Molecular recognition of a bacterial DUF1659 protein by an antibody Fv

The site on this bacterial DUF1659 domain-containing protein poses a problem of mixed chemistry. A helix, neighbouring strands and their loops present nonpolar side chains among charged groups and exposed backbone. A binder must cover the oily surface without burying polar atoms that have no partner.

Target sequence: MAIVVTVPRDSALQLRLVVGTNPDTGAPIINSKTFNKIKSTAIEQDAYDVATALTGLQKYTVDEVRFGKESVLTE

Starting Fv: VH: QVQLVQSGAEVKKPGSSVKVSCKASGGSFNILAWSWVRQAPGQGLEWMGGIIVVFGITNYAQKFQGRVTITADESSAYMELSSLRSEDTAVYYCATYTFTENKVRELYWGQGTLVTVSS VL: DIQMTQSPSTLSASVGDRVTITCRASQNIDNRLAWYQQKPGKAPNLLIYKATNLDTGVPSRFSGSGSGTEFTLTISSLQPDDLATYYCQQYDNGITFGQGTKVEVK

Modelled complex:
Amino acid sequence: MAIVVTVPRDSALQLRLVVGTNPDTGAPIINSKTFNKIKSTAIEQDAYDVATALTGLQKYTVDEVRFGKESVLTE
Amino acid sequence: QVQLVQSGAEVKKPGSSVKVSCKASGGSFNILAWSWVRQAPGQGLEWMGGIIVVFGITNYAQKFQGRVTITADESSAYMELSSLRSEDTAVYYCATYTFTENKVRELYWGQGTLVTVSS
Amino acid sequence: DIQMTQSPSTLSASVGDRVTITCRASQNIDNRLAWYQQKPGKAPNLLIYKATNLDTGVPSRFSGSGSGTEFTLTISSLQPDDLATYYCQQYDNGITFGQGTKVEVK
Repeated sequence: MAIVVTVPRDSALQLRLVVGTNPDTGAPIINSKTFNKIKSTAIEQDAYDVATALTGLQKYTVDEVRFGKESVLTE
Repeated sequence: QVQLVQSGAEVKKPGSSVKVSCKASGGSFNILAWSWVRQAPGQGLEWMGGIIVVFGITNYAQKFQGRVTITADESSAYMELSSLRSEDTAVYYCATYTFTENKVRELYWGQGTLVTVSS
Repeated sequence: DIQMTQSPSTLSASVGDRVTITCRASQNIDNRLAWYQQKPGKAPNLLIYKATNLDTGVPSRFSGSGSGTEFTLTISSLQPDDLATYYCQQYDNGITFGQGTKVEVK
């Protein structure tokens, strides 16, 4: 019976910004960007604190801050 | 570790422009944002503006709107200040937020660049 | 722009004294406040972020408190190495520094 080994990969931090409103529908227009290559040892609170500091450098309202983790499963 | 190295001191005449560069090097890093801060002789720190690299979004302090332009590429940032006056004489610092091993938030500062504006 | 007002402008204290510097924001900035130390001829160094969080390697004699509009930096026992100018900085909307507090030893 094979034993699964979990190998963490780099995490990602995504900022989703409200950059406008569709004048015809009233729906928000979202611009999102992802910072890849965040070390797998990073914790969510640190990622959020960085996102908070970064959002202070710009004028748009933040829709969401997303933090993604990924692992490879192997034998 | 990451090091920020700025371009050398400059002497400029009133009415001209200056472009200060800042280059990051050393180890593995992701540059998230750049900030430019100046300090006139004997005075406090004054934020000029910044850029969030992946969005290409700039934000400038109201005092510098129309005179300052901040740009960046993969490992460098540039600050250009136009229509120079004698009160623009200052040390200009770059600072950056970056990711490093075991820490998401790192703030690094350049060594400073003296810009002297005199006739 | 959010205005940041520091007090005092200059502070004279003896080694071992407890030193307190205050910073007031013109509007609520929640906890998005940093403290910096700057020695002559050097770039500023981050001491505290998020109003109360010590940056890595900062001596435990430094502490920060406050939220909203009023913030305090405290040095529990002043050391000779703490001779510097201290700045608060808001990062809630744009970036604004206080005017600075120069700490001198008697």

All structures and outcomes described here were computed from predicted complexes rather than measured. Numbering runs sequentially along each chain and follows no antibody convention. Binder residues are marked VH or VL, and unmarked residues belong to the target. Each mutant was compared with the parent sequence, meaning the best design up to that point.

1. The first mutant combined VH Ile52Leu and VH Ile57Lys in CDR-H2. VH Ile52 had rested against Leu57 and Gln58, and VH Ile57 against Tyr60. Checked in silico, the pair looked like a downgrade and was discarded. The complex could not be modelled reliably. Either the shifted branch point of leucine or the charge of lysine may have disturbed the loop's fit.

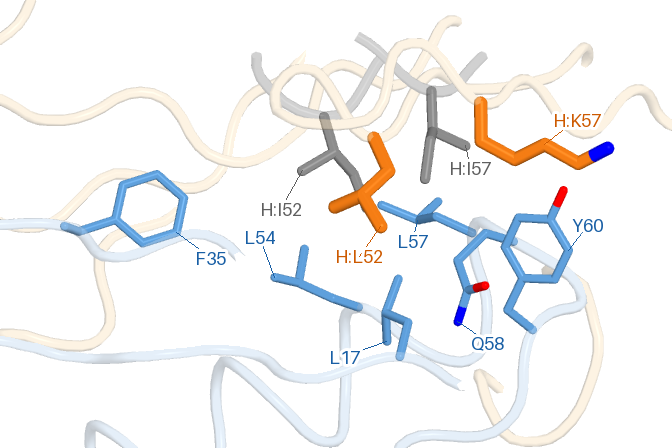
VH Ile52Leu and VH Ile57Lys near Phe35, Leu57, Gln58 and Tyr60, with old side chains gray, new ones orange and target residues blue. Here and below, any dashes link polar atoms that lie close in one sampled model; the description keeps to bonds found in a majority of the models.

2. VH Asn30Pro, Ile52Phe, Phe55Met and Val104Ile were introduced together. VH Asn30 had hydrogen-bonded to the Asn36 backbone, VH Ile52 had touched Leu57 and Gln58, VH Phe55 had covered Leu15, Leu17 and Asn31 through Lys33, and VH Val104 had met Ala42, Asp46 and Val50. Predicted binding got worse, and the parent sequence stayed. No dependable pose emerged. Proline cannot make the asparagine's hydrogen bond and the larger side chains may have crowded the site, but no single cause could be identified.

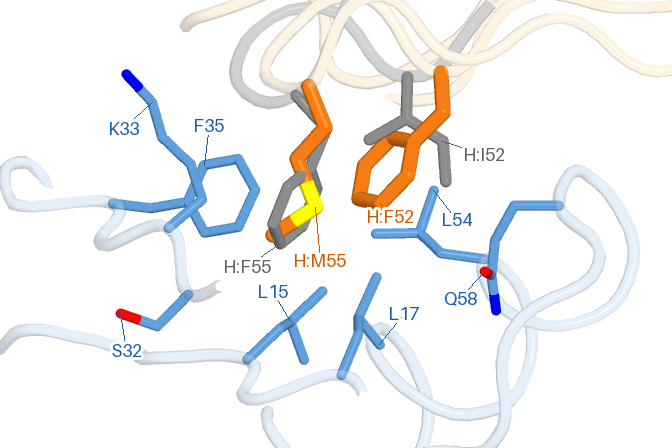
VH Phe55Met and VH Ile52Phe near Leu15, Leu17, Lys33, Phe35 and Gln58.

3. VH Thr58Ala shortened a CDR-H2 residue that had no persistent contact with the target. The mutation was a predicted improvement and entered the parent sequence. The alanine made no steady contact either, but its neighbours shifted: VH Ile52 gained Phe35, VH Phe55 left Asn31 and Ser32, and VH Ile57 left Tyr60. The benefit was probably indirect, perhaps a resettling of the loop toward nonpolar surface.

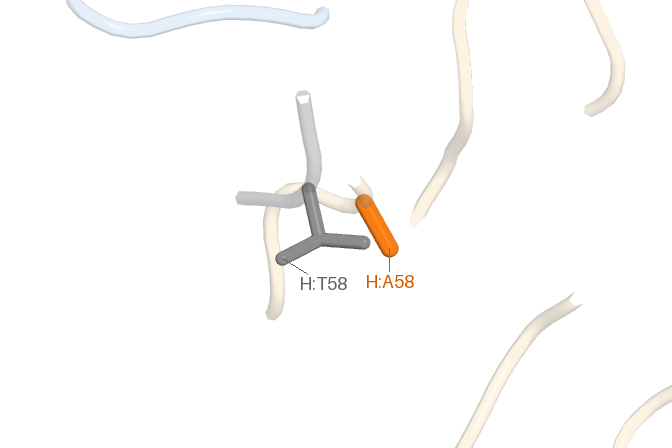
VH Thr58Ala, with no target residue close enough to be drawn.

4. VL Arg32Gln removed a positive charge from CDR-L1, where the arginine had lain against Thr52 of the helix. Applied to the parent sequence, it strongly disfavored modelled binding and was rejected. The mutant could not be placed on the target with confidence. The arginine's contact with Thr52 does not readily explain so large an effect.

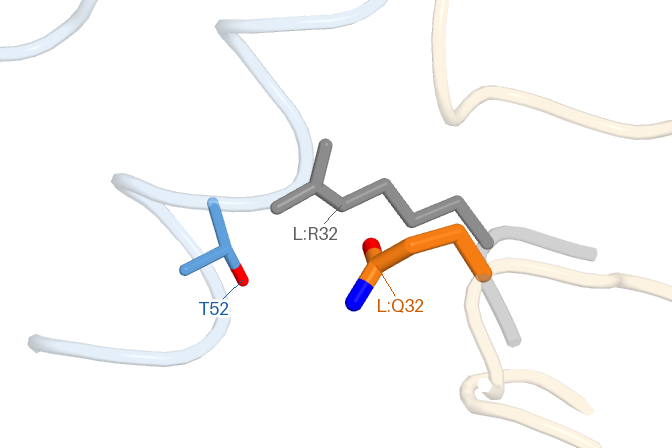
VL Arg32Gln beside Thr52.

5. VH Tyr97Ile in CDR-H3 was paired with VL Asp92Asn in CDR-L3. The tyrosine had touched Ala53 and Leu57, while the aspartate had no regular partner. Computed binding improved, and both mutations were carried forward. VH Ile97 lay against Ala53 and Leu54, and VL Asn92 grazed Thr55 and Gly56. A compact aliphatic group may have suited the nonpolar helix face, or losing a charge at the rim may have eased burial; the two effects were not separated.

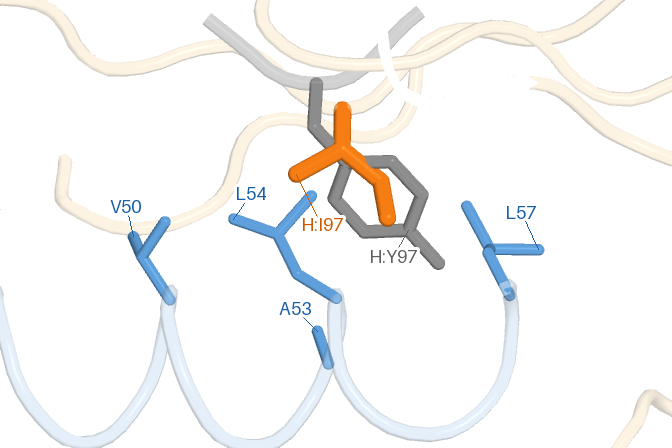
VH Tyr97Ile near Val50, Ala53, Leu54 and Leu57.

6. VH Phe55Asn put a small amide in place of a CDR-H2 ring that now contacted Leu17, Lys33 and Gln58. The mutant was predicted to perform worse than the parent sequence and was dropped. The asparagine kept only a glancing contact with Lys33. Lost packing may have contributed, with nothing gained from the neutral amide in return.

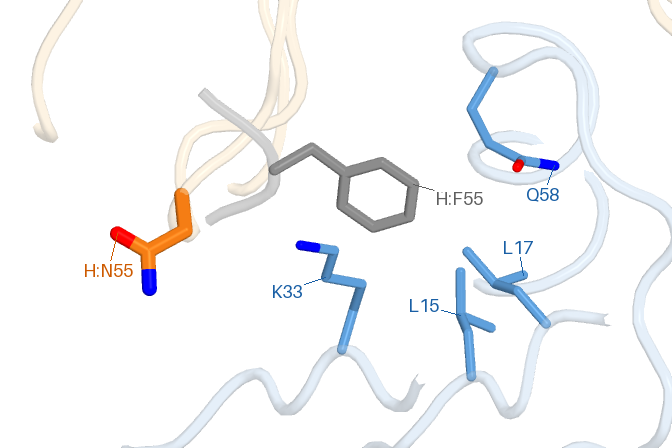
VH Phe55Asn near Leu15, Leu17, Lys33 and Gln58.

7. VH Val54Asn and VH Phe55Asp made the tip of CDR-H2 polar. The valine had touched Lys33 and Phe35, and the phenylalanine Leu17, Lys33 and Gln58. In silico the exchange looked like a wash, so the parent sequence remained. VH Asn54 brushed Lys33, VH Asp55 lay against it, and VH Ile52 lost Leu57. Attraction between carboxylate and lysine may have offset the lost packing, although no salt bridge was seen. The ring was evidently not indispensable.

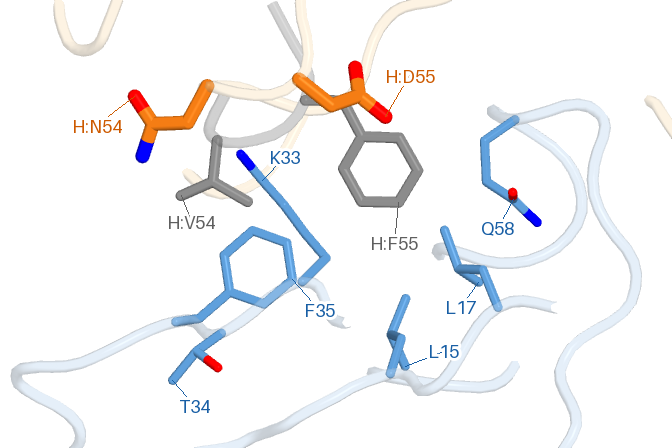
VH Phe55Asp and VH Val54Asn near Leu17, Lys33, Phe35 and Gln58.

8. VL Tyr91Ser removed a CDR-L3 ring that had sat on Thr52 and Ala53. Predicted binding got much worse, and the tyrosine was retained. No credible complex was obtained. An alanine leaves a helix surface shallow, and serine was probably too short to cover it as the broad ring had.

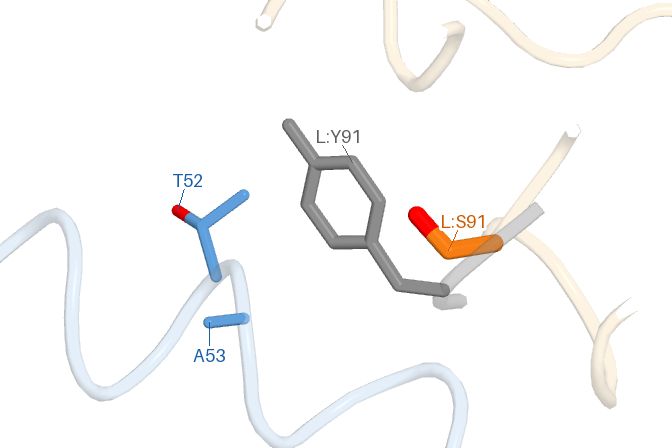
VL Tyr91Ser beside Thr52 and Ala53.

9. This mutant carried VH Asn30Asp, Leu32Trp and Phe99Asp with VL Asn93Asp. VH Asn30 had bonded to the Asn36 backbone, VH Leu32 had touched Phe35 and Leu54, VH Phe99 had spanned Ile38, Ala42, Asp46, Ala47 and Val50, and VL Asn93 had skimmed Gly56. The set was a severe predicted setback and was abandoned. Its pose remained uncertain. A carboxylate on a largely nonpolar patch beside Asp46 is a plausible cause, but the other new charges or the bulky tryptophan could also have been responsible.

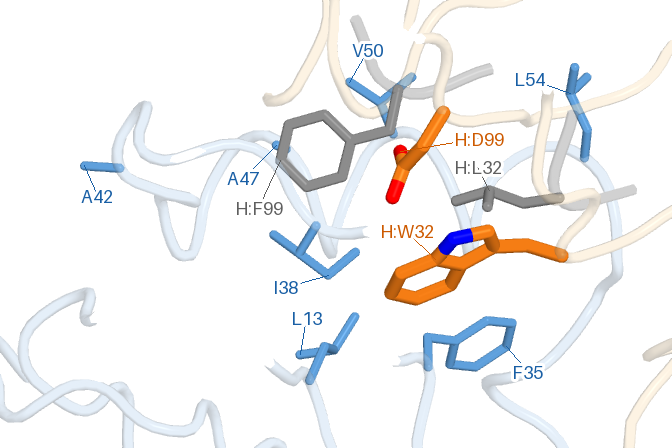
VH Leu32Trp and VH Phe99Asp near Phe35, Ile38, Ala42, Val50 and Leu54.

10. VH Thr98Ile, Glu106Ile and Leu107Ala were combined with VL Arg32Gln. None of the three CDR-H3 residues had held a steady contact, and the arginine had touched Thr52. The combination favored modelled binding and became the parent sequence. VH Ile106 reached Val50 and Ala53, while VH Ile98 and VH Ala107 remained without lasting contacts. VL Gln32 stayed on Thr52 and hydrogen-bonded to its backbone. Elsewhere, VH Ser28 bonded to Lys39, the VH Glu101 backbone bonded to Thr41, VH Ile97 gained Val50, and VH Asn59 lost Gln58. Trading a carboxylate for hydrocarbon beside an acidic helix may have helped, though no mutation was isolated. VL Arg32Gln had been very costly alone in an earlier parent, so its effect apparently depended on context.

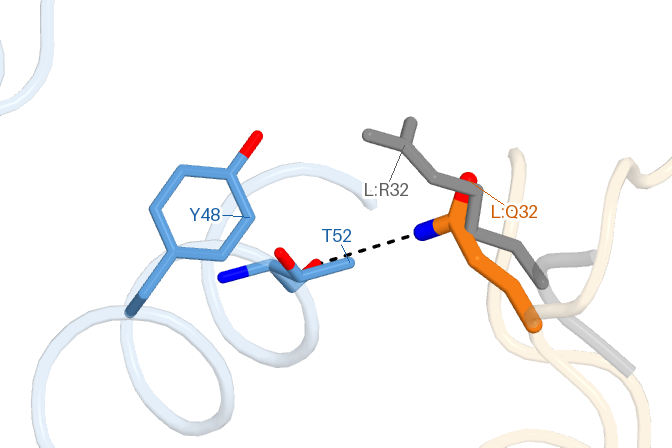
VL Arg32Gln near Tyr48 and Thr52.

11. VH Glu101Asp shortened a CDR-H3 residue whose backbone had hydrogen-bonded to Thr41. Computed binding held steady, and the mutation was not adopted. The bond survived, although VL Tyr49 lost contact with Asp49. A main-chain interaction would be expected to depend little on side-chain length.

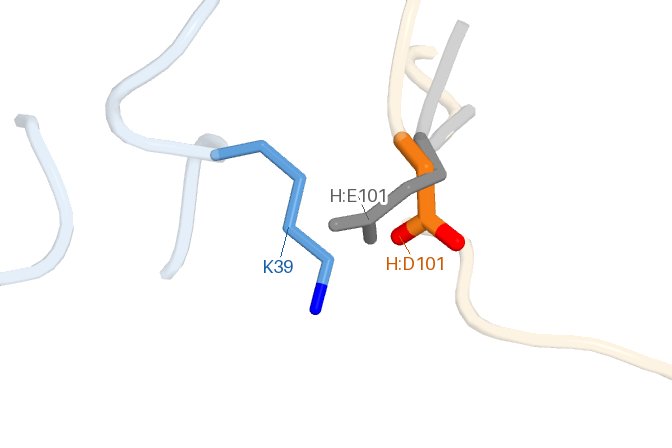
VH Glu101Asp near Lys39.

12. VH Ile52Glu placed a charge where the isoleucine had nestled among Phe35, Leu54, Leu57 and Gln58. The mutant performed far worse than the parent sequence in prediction and was rejected. It yielded no trustworthy pose. Burying a carboxylate in this mostly nonpolar hollow would probably cost its hydration without supplying a countercharge.

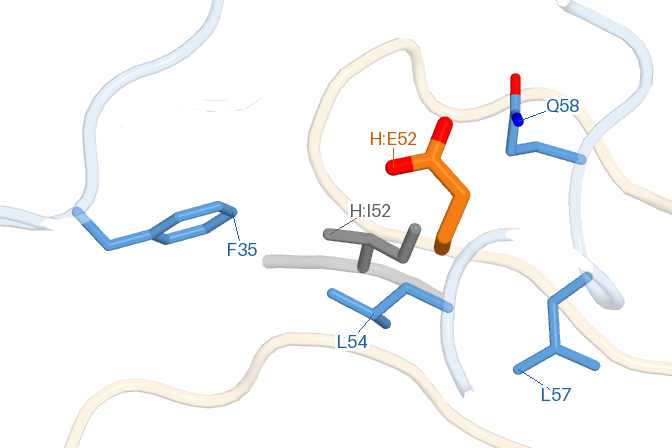
VH Ile52Glu among Phe35, Leu54, Leu57 and Gln58.

13. VH Val54Ser accompanied VL Asn92Lys. The valine had touched Phe35, and the asparagine had only brushed Gly56. When modelled, the pair looked like a downgrade and was set aside. The serine still met Phe35, and the lysine lightly touched Thr55 and Gly56. The contacts changed too little to explain the loss or assign it to either mutation.

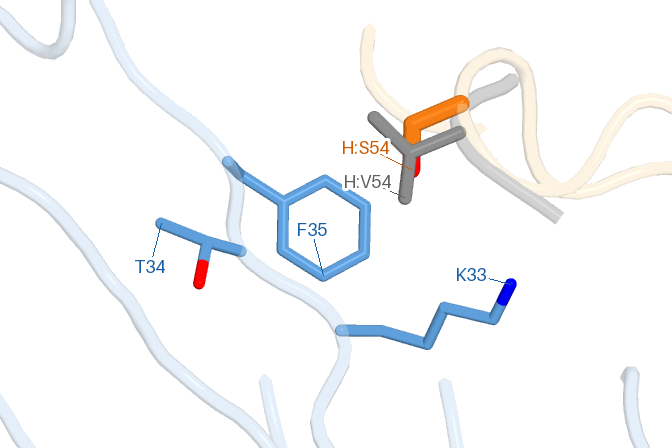
VH Val54Ser near Lys33, Thr34 and Phe35.

14. VH Ile52Leu was next paired with VH Glu101Asp. The isoleucine had contacted Phe35, Leu54, Leu57 and Gln58, and the glutamate's backbone had bonded to Thr41. Predicted binding got far worse, leaving the parent sequence unchanged. VH Leu52 kept only Leu57 and Gln58, and VH Asp101 exchanged its backbone bond for a salt bridge to Lys39. CDR-H2 gained contacts with Ser32, Lys33 and Tyr60, but VH Ser28 lost Lys39, VH Phe55 lost Gln58, and VH Ile97 lost Val50. Because VH Glu101Asp alone had been neutral, leucine was the likelier cause: though an isomer of isoleucine, it apparently had the wrong shape for the hollow.

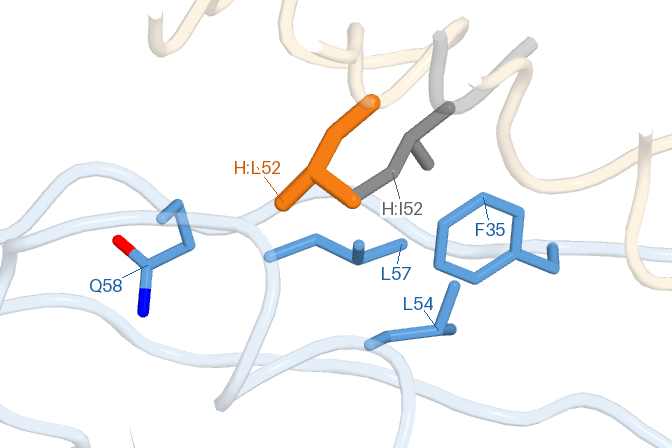
VH Ile52Leu among Phe35, Leu54, Leu57 and Gln58.

15. VH Leu32Phe enlarged a CDR-H1 residue that had touched Phe35, Ile38 and Leu54. It was a predicted improvement and was kept. The ring preserved those contacts and added Val50. VH Asn30 gained Ile38 and VH Asn102 hydrogen-bonded to Thr41, while VH Asn59, VH Ile97 and VH Phe99 gave up packing against Leu57, Leu54 and Ile38, respectively. The phenylalanine probably filled the space between strand and helix more completely.

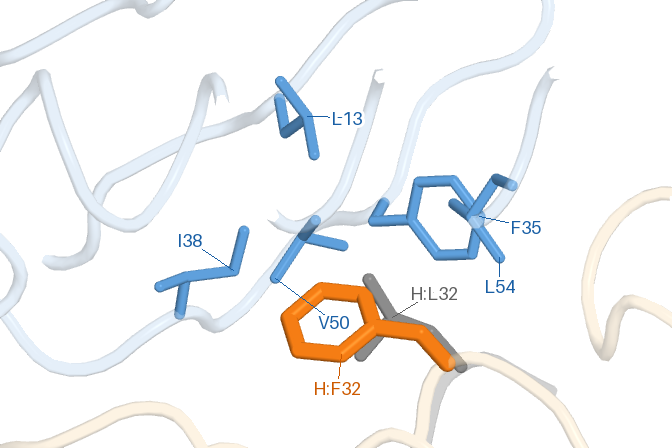
VH Leu32Phe among Leu13, Phe35, Ile38, Val50 and Leu54.

This mutant was the best design overall, with a confidently modelled interface and far better predicted binding than the starting Fv. It carried VH Leu32Phe, Thr58Ala, Tyr97Ile, Thr98Ile, Glu106Ile and Leu107Ala, together with VL Arg32Gln and Asp92Asn.

Final Fv: VH: QVQLVQSGAEVKKPGSSVKVSCKASGGSFNIFAWSWVRQAPGQGLEWMGGIIVVFGIANYAQKFQGRVTITADESSAYMELSSLRSEDTAVYYCATIIFTENKVRIAYWGQGTLVTVSS VL: DIQMTQSPSTLSASVGDRVTITCRASQNIDNQLAWYQQKPGKAPNLLIYKATNLDTGVPSRFSGSGSGTEFTLTISSLQPDDLATYYCQQYNNGITFGQGTKVEVK

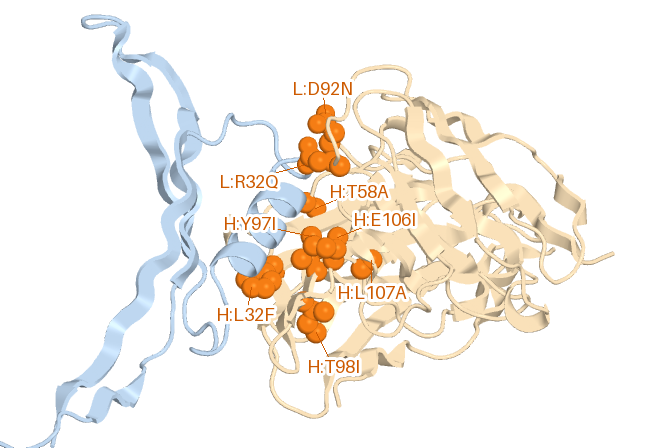
The final complex, with the target pale blue, the binder pale orange and side chains that differ from the start as orange spheres.

For this target, the predictions favor a closely fitted nonpolar centre: phenylalanine at VH 32 against Phe35, Ile38, Val50 and Leu54, isoleucine at VH 52 in the adjoining hollow, and tyrosine at VL 91 over Ala53. Aliphatic residues at VH 97, 104 and 106 lined the helix and VH Phe99 met Ala42, although none was tested alone. Phenylalanine at VH 55 was preferred to asparagine, but aspartate was tolerated there alongside VH Asn54.

Around this centre, the best model placed polar partners: VL Lys50 paired with Asp49, VH Ser28 and VH Asn102 bonded to Lys39 and Thr41, and VH Asn30, VH Asn59, VL Gln32 and VL Gly94 bonded to target backbone. The predictions argue against charge or altered branching at VH 52, a small polar residue at VL 91, and assuming that VL Arg32Gln will be tolerated without its accompanying changes.